A nanobody against a helical face of a LysR family regulator

A glutamate projected from a helix of the target, where the starting nanobody surrounded it with both side-chain and backbone contacts. The target was a regulatory helix-turn-helix LysR family protein from Pseudomonadota. All structures and binding outcomes here were computed, and none was checked by experiment.

Target sequence: MELRHLRYFVTVVREGGFTRAAEKLHMAQPPLSRQIQQLEEQLGVVLLDRQSRPLQPTEAGRFFYEQALNVLERVAAVVAMTKRFGHVERRRFGIGFVGSTLYGALPNLFRRFRVAFPELMVELLELSSIE

Starting nanobody: QVQLQESGGGLVQAGGSLRLSCTASGRTSIIASVGWFRQAPGKDREFVAAIKWFSGITDNAGSVKGRFTISRDNAKNTVYLQMNSLKPEDTAVYYCAASLSTLLRILEPYEYWGQGTQVTVSS

This is the structural model for those sequences.
């Protein structure tokens, strides 16, 4: 199980279906559906009620959705804090945001990361592929 | 996609209690957390309390800790803010907000907002 599978699942729940989620993820729908099925098989539980319209998570799926968001948010925070060691200007602001306040800024930092640090996404994907 | 409706605001004497309600409708399955924010005249909007939608884990601002309790009724898609030992400085418009993030204190992830309900605490 890899971080991309958490992103795929979260996106499927948010879009309410595989077709719209696949469009958002810039991938074909059959591979996306297969990745979610493999995730469910690996976990030993069904995460989506495929009879629902729009597509709804199961009880286990609601739990996994919340936990998946928390994991993705923590990863984004780790990346952001690591990058700050390379910036003098961020060290000045770091004094003002020590501790849980700094960790509490994850969604804004995640949005900024997609704009400011595109090569970071490439580095994460390459490490996952190599290993 | 998510609509929020607050109720329960009003005028109350210092030391009194009030319970705010926030009912969510629409695509509620995408909600990760619900929070209460407040804005007094001439001040910035500030965090009051929030709750994770599924787990029920809560977080309260220090200024209201021990006096305010946030809770959720899953069957009604409703979040409550029980406000006890009210003080004049609690006077504000209280806003309910829903987020697609599990970060409870941060304003930016809150994408869906109610219209606000006035709470006035007289001395």
């Amino acid at each position: 199980m890899e971080l991309r599978h958490l992103r795929y699942f979260v996106t499927v729940v948010r879009e309410g279906g595989f077709t719209r989620a696949a469009e958002k993820l810039h991938m074909a729908q059959p591979p996306l559906s297969r990745q979610i099925q493999q995730l469910e098989e690996q976990l030993g539980v069904v995460l989506l009620d495929r009879q629902s319209r729009p597509l709804q998570p199961t009880e286990a799926g609601r739990f996994f959705y919340e936990q998946a968001l928390n994991v993705l948010e923590r990863v984004a925070a780790v990346v952001a804090m690591t990058k700050r060691f390379g910036h003098v200007e961020r060290r000045r602001f770091g004094i003002g945001f020590v501790g849980s306040t700094l960790y509490g800024a994850l969604p804004n930092l995640f949005r900024r990361f997609r704009v400011a640090f595109p090569e970071l996404m490439v580095e994460l994907l390459e490490l996952s592929s190599i290993e | 996609q998510v609509q929020l409706q607050e109720s329960g605001g009003g005028l109350v004497q210092a030391g009194g209690s009030l319970r705010l309600s926030c009912t969510a409708s629409g695509r509620t399955s995408i909600i990760a957390s619900v929070g209460w924010f407040r804005q007094a005249p001439g001040k910035d909007r500030e965090f009051v309390a929030a709750i994770k939608w599924f787990s029920g884990i809560t977080d309260n601002a220090g200024s209201v800790k021990g006096r305010f309790t946030i809770s959720r009724d899953n069957a009604k898609n409703t979040v409550y803010l029980q406000m006890n030992s009210l003080k004049p400085e609690d006077t504000a418009v209280y806003y309910c907000a829903a987020s697609l993030s599990t970060l409870l204190r941060i304003l930016e992830p809150y994408e869906y907002w109610g219209q606000g309900t006035q709470v006035t605490v007289s001395s």

Residues are numbered sequentially along each chain, not by an antibody scheme. The glutamate, E66, met K52, F54 and S55 of the binder's CDR2. CDR1 reached target R14, Q56, P57 and Y65, while CDR3 hydrogen-bonded to target R14 and E73. Each variant was made from the best design so far, called the template.

1. R27->Y replaced a CDR1 arginine that hydrogen-bonded to the backbone of target R14. In silico, affinity improved over the starting design, and the variant became the template. The tyrosine bonded to the backbones of target V13 and L55 and lay against V13, G16 and P54. A flat ring with a polar tip probably suited this junction of helix end and loop. The pose also shifted, bringing binder K52 and T102 into hydrogen bonds with target N70.

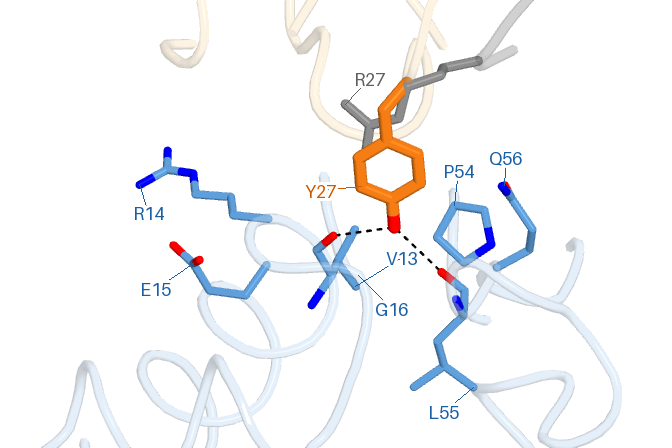
R27->Y, with the old side chain in gray, the new one in orange, and target residues including V13, G16, P54 and L55 in blue. The close-ups each come from a single predicted structure, whose polar contacts are dashed; a bond that most other predictions lack is treated as absent in the text.

2. L100->W enlarged a CDR3 residue whose backbone bonded to target R14. The mutation was predicted to leave binding about the same, and the template stood. Tryptophan kept that bond and leaned on R14, while binder L103 met target E73 in a shifted pose. The added contact evidently brought no net benefit.

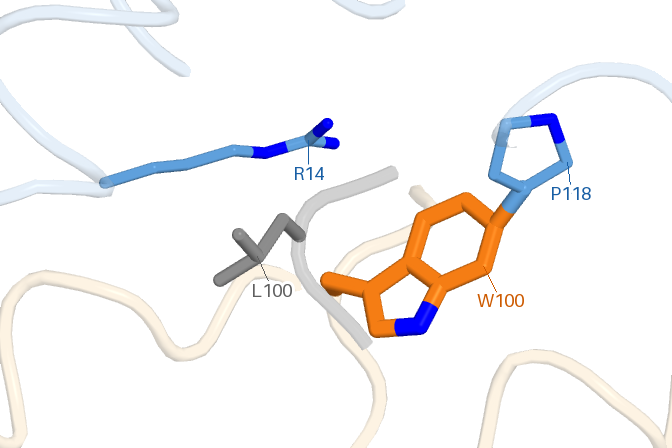
L100->W with target R14 and P118.

3. S55->H altered a CDR2 serine that held target E66 through both backbone and side chain. The modelled interface bound far worse. Histidine still bonded to E66 and also reached target F63 and Q67, but the backbone bond disappeared, as did the bond from binder K52 to target N70. The ring may have been too bulky to let the loop sit closely around the carboxylate.

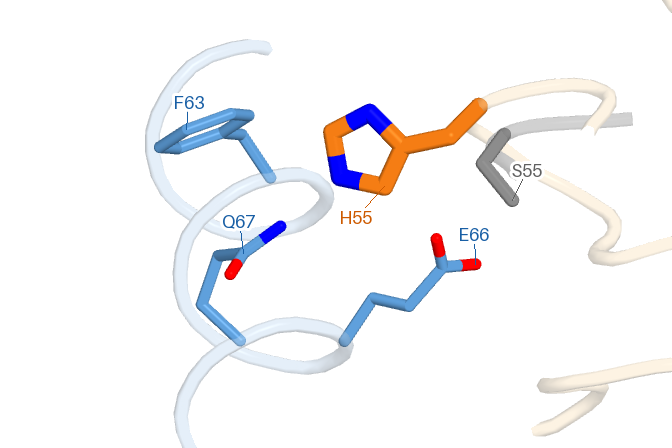
S55->H with target F63, E66 and Q67.

4. Y27->P + F54->W changed the tyrosine bridging target V13 and L55, and a CDR2 phenylalanine resting on target E59, R62, F63 and E66. In the prediction, this looked like a worse binder than the template. Proline made no lasting contact, while tryptophan retained R62 and E66 but left E59 and F63. Either loss could have been responsible.

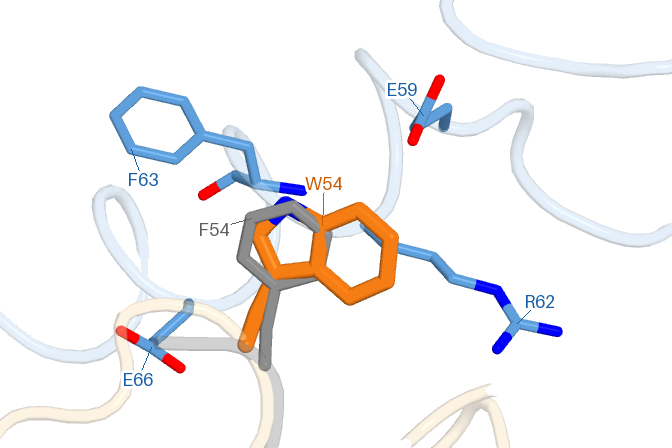
F54->W with target E59, R62, F63 and E66.

5. T102->H + I106->N altered CDR3, where the threonine touched target L69 and bonded to N70 and E73, and the isoleucine had no regular partner. Computed affinity fell far below the template's. No reliable pose emerged. Loss of the threonine's compact hydrogen-bond network was a plausible cause, though the mutations were not tested separately.

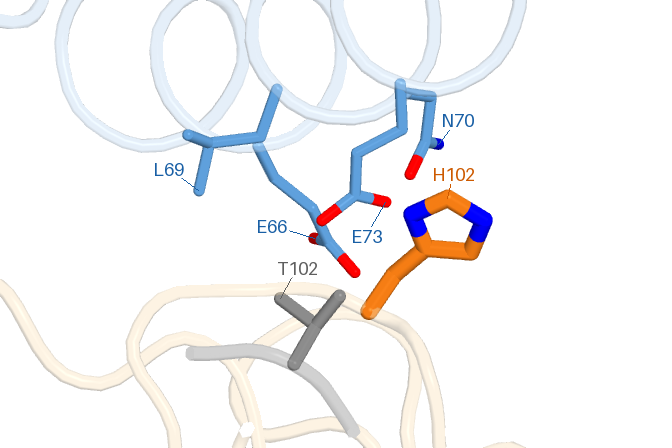
T102->H with target E66, L69, N70 and E73.

6. Y27->L + L100->A removed the tyrosine that bonded to target V13 and L55, and shortened the leucine whose backbone engaged target R14. Together they were expected to make binding much weaker. The binder could not be placed with confidence. Leucine lacks tyrosine's hydroxyl, which may have mattered, but the alanine could also have contributed.

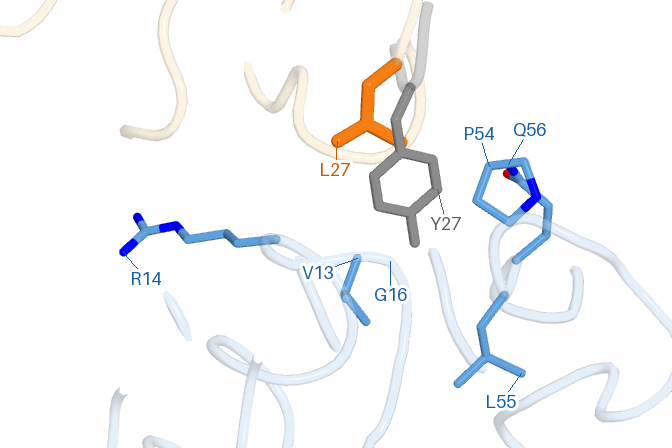
Y27->L with target V13, G16, P54 and L55.

7. F54->R put a charged side chain where the phenyl ring lay across target E59, R62, F63 and E66. The predicted interface bound far worse, with no dependable pose. Arginine probably replaced the ring's nonpolar packing poorly and may have been repelled by target R62.

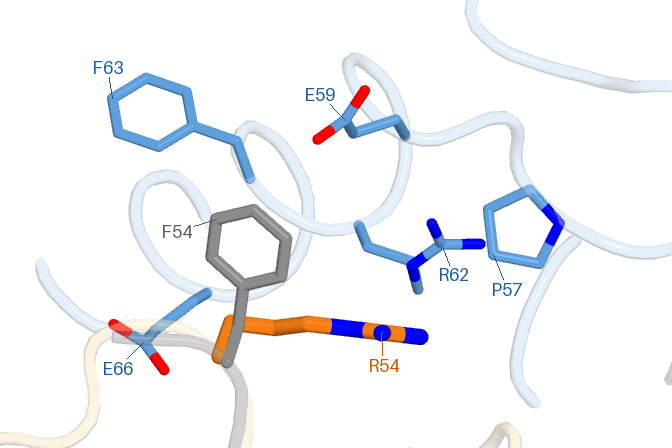
F54->R, laid onto the earlier design's pose, with target P57, E59, R62, F63 and E66.

8. F54->G removed the side chain from that same stretch of target helix, E59 to E66. The variant was modelled as a much worse binder than the template, and its placement was again uncertain. Since glycine introduced no charge, losing the ring seemed sufficient to do harm, perhaps aided by a looser loop.

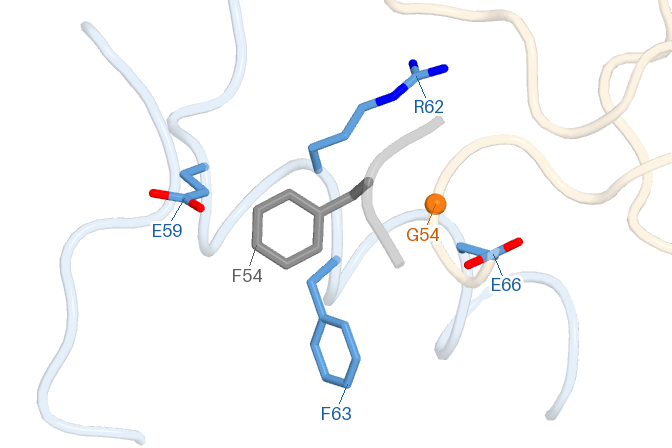
F54->G with target E59, R62, F63 and E66.

9. R105->T replaced a CDR3 arginine with no persistent target contact. In silico, affinity declined relative to the template. Threonine found no partner either, but the pose moved, and binder K52 and T102 lost their hold on target N70. The arginine may have acted indirectly, by supporting the loop's shape.

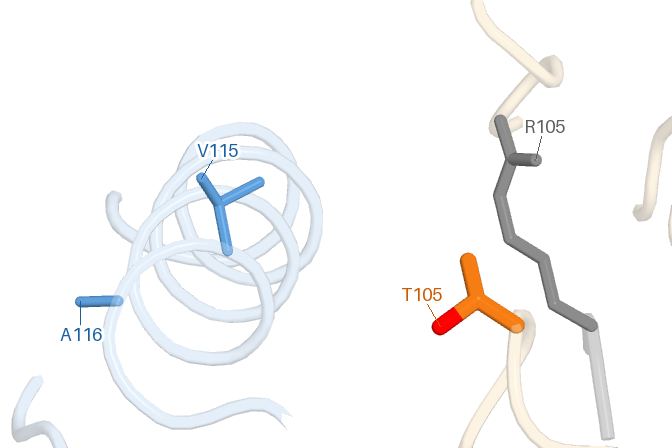
R105->T with target V115 and A116.

10. Y27->Q + F54->I exchanged two aromatic residues, one beside target V13 and P54, the other over target E59 to E66. The pair was predicted to weaken binding. Glutamine had no stable contact, and isoleucine kept the backbone bond to E66 but packed only against R62 and F63. In the shifted pose, binder I30 no longer packed against target R14, and the bonds to target N70 vanished. Both rings may have helped seat the binder, but their shares could not be separated.

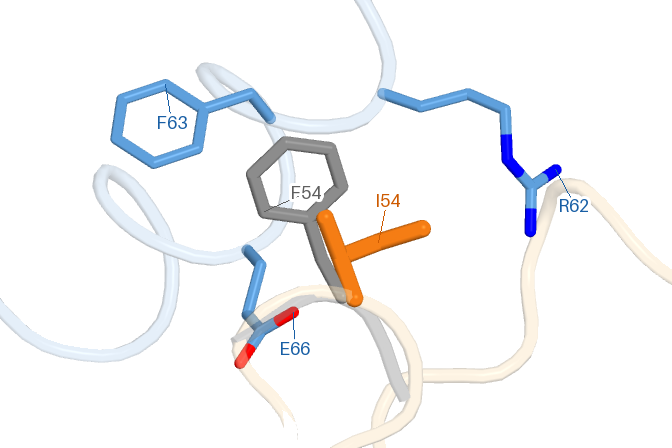
F54->I, with the old binder laid onto the new pose, beside target R62, F63 and E66.

11. K52->R + L103->P changed a CDR2 lysine that touched target E66 and bonded to N70, and a CDR3 leucine that grazed target E73. The computed interface bound far worse, and no trustworthy pose was found. Proline might have distorted the backbone next to binder T102, although an effect of the larger arginine was not excluded.

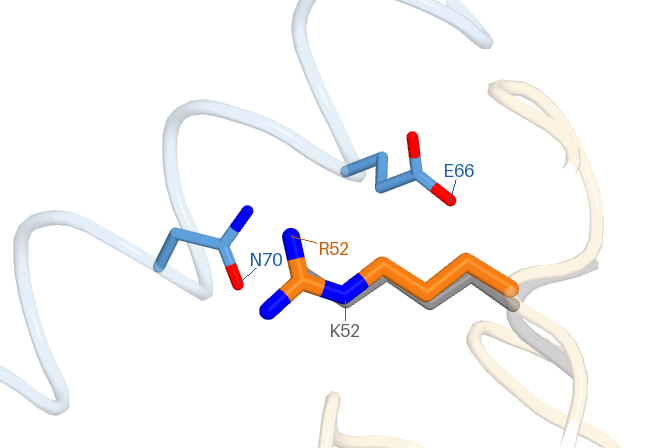
K52->R with target E66 and N70.

12. W53->K + L100->P replaced a CDR2 tryptophan that only brushed target E66, and the leucine bonded through its backbone to target R14. In the model, this looked like a better binder, and both mutations entered the template. Lysine remained marginal to E66. Proline, lacking an amide hydrogen, traded the bond for packing against R14, and binder L103 settled against target E73. Similar packing had not helped variant 2, so contacts alone did not explain the gain. A stiffer CDR3 or a positive charge near E66 might have.

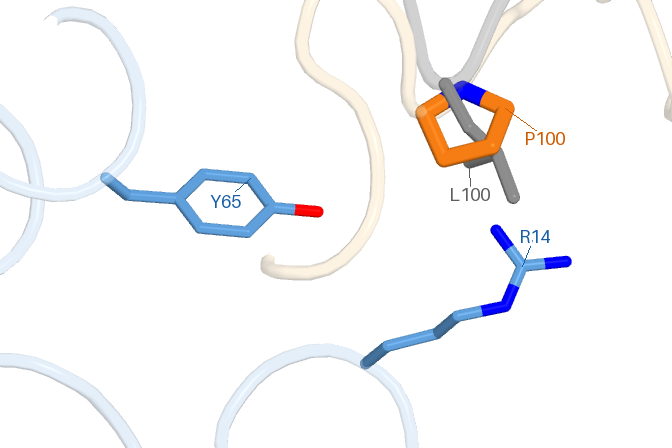
L100->P with target R14 and Y65.

13. Y27->R + P100->L restored two starting residues, replacing the tyrosine bonded to target V13 and L55 and the proline against target R14. Predicted affinity fell below that of the template. Arginine bonded to the backbones of V13 and R14 but missed target G16, P54 and L55, while leucine touched R14 and regained its backbone bond. Loss of the tyrosine's bridge was a likely cause, in keeping with variant 1, though the proline's share remained unknown.

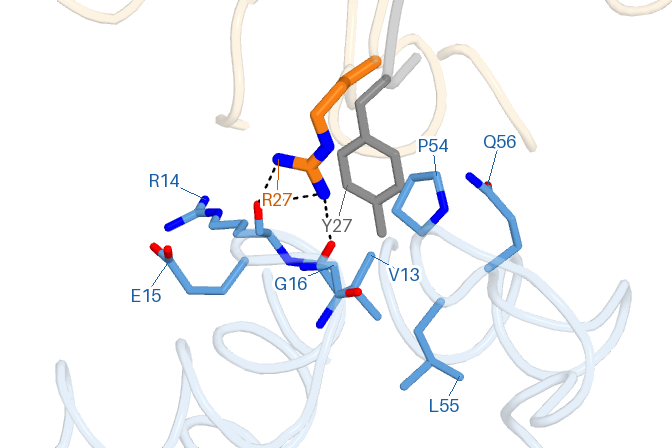
Y27->R with target V13, R14, G16, P54 and L55.

14. I30->L moved the branch point of a CDR1 residue that rested on target R14 and bonded through its backbone to target Y65. The mutation was predicted to tighten binding and was carried into the template. Leucine had the same partners, so the contacts offered no explanation. Its shape may simply have fitted more comfortably against R14.

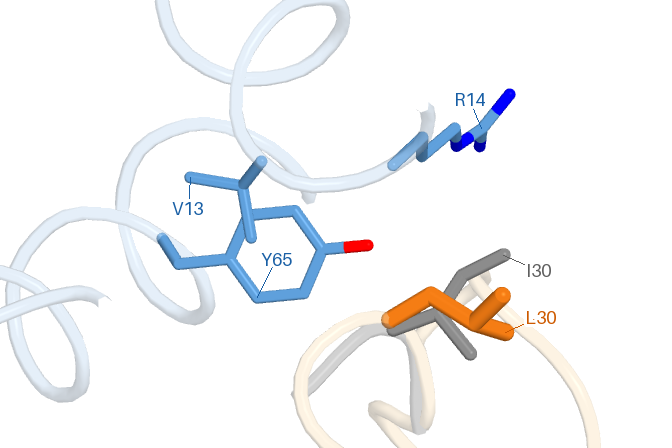
I30->L with target V13, R14 and Y65.

15. L30->I + K52->R reversed that change beside target R14 and Y65 and replaced the lysine lying against target E66. The modelled interface bound worse. Both positions kept their partners, and binder Y27 gained contact with target Q56. Given variant 14, the return to isoleucine could have accounted for the decline, leaving the arginine's effect unresolved.

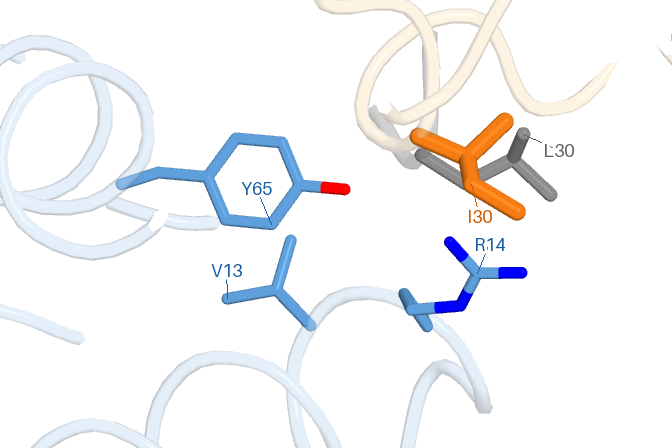
L30->I with target V13, R14 and Y65.

The best design was variant 14, carrying R27->Y + I30->L + W53->K + L100->P. Its interface was modelled with confidence, and it was predicted to bind far better than the starting nanobody.

Final sequence: QVQLQESGGGLVQAGGSLRLSCTASGYTSLIASVGWFRQAPGKDREFVAAIKKFSGITDNAGSVKGRFTISRDNAKNTVYLQMNSLKPEDTAVYYCAASPSTLLRILEPYEYWGQGTQVTVSS

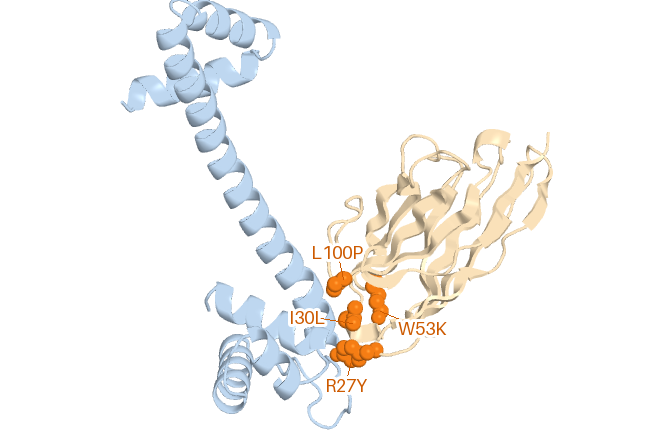
The final complex, with the target in pale blue, the binder in pale orange, and side chains that differ from the start as orange spheres.

The predictions favored a binder that held three neighboring patches. At the junction of target V13, G16, P54 and L55, they favored tyrosine at binder position 27, offering both a ring and a hydrogen-bonding tip. Nearby, against target R14, leucine was preferred to isoleucine at 30, and proline did well at 100, though it was introduced only together with K53. Around target E66, they favored phenylalanine at binder 54 and a small hydrogen-bond donor, serine, at 55, with K52 alongside. At target N70 and E73, the small hydroxyl-bearing binder residues S101 and T102 supplied the hydrogen bonds.

The predictions disfavored arginine or glycine at binder 54, histidine at 55, and threonine in place of R105, despite that arginine's lack of steady contact. Paired changes that removed Y27, T102 or L103 also fared poorly. Extra bulk or extra contacts alone did not ensure better predicted binding.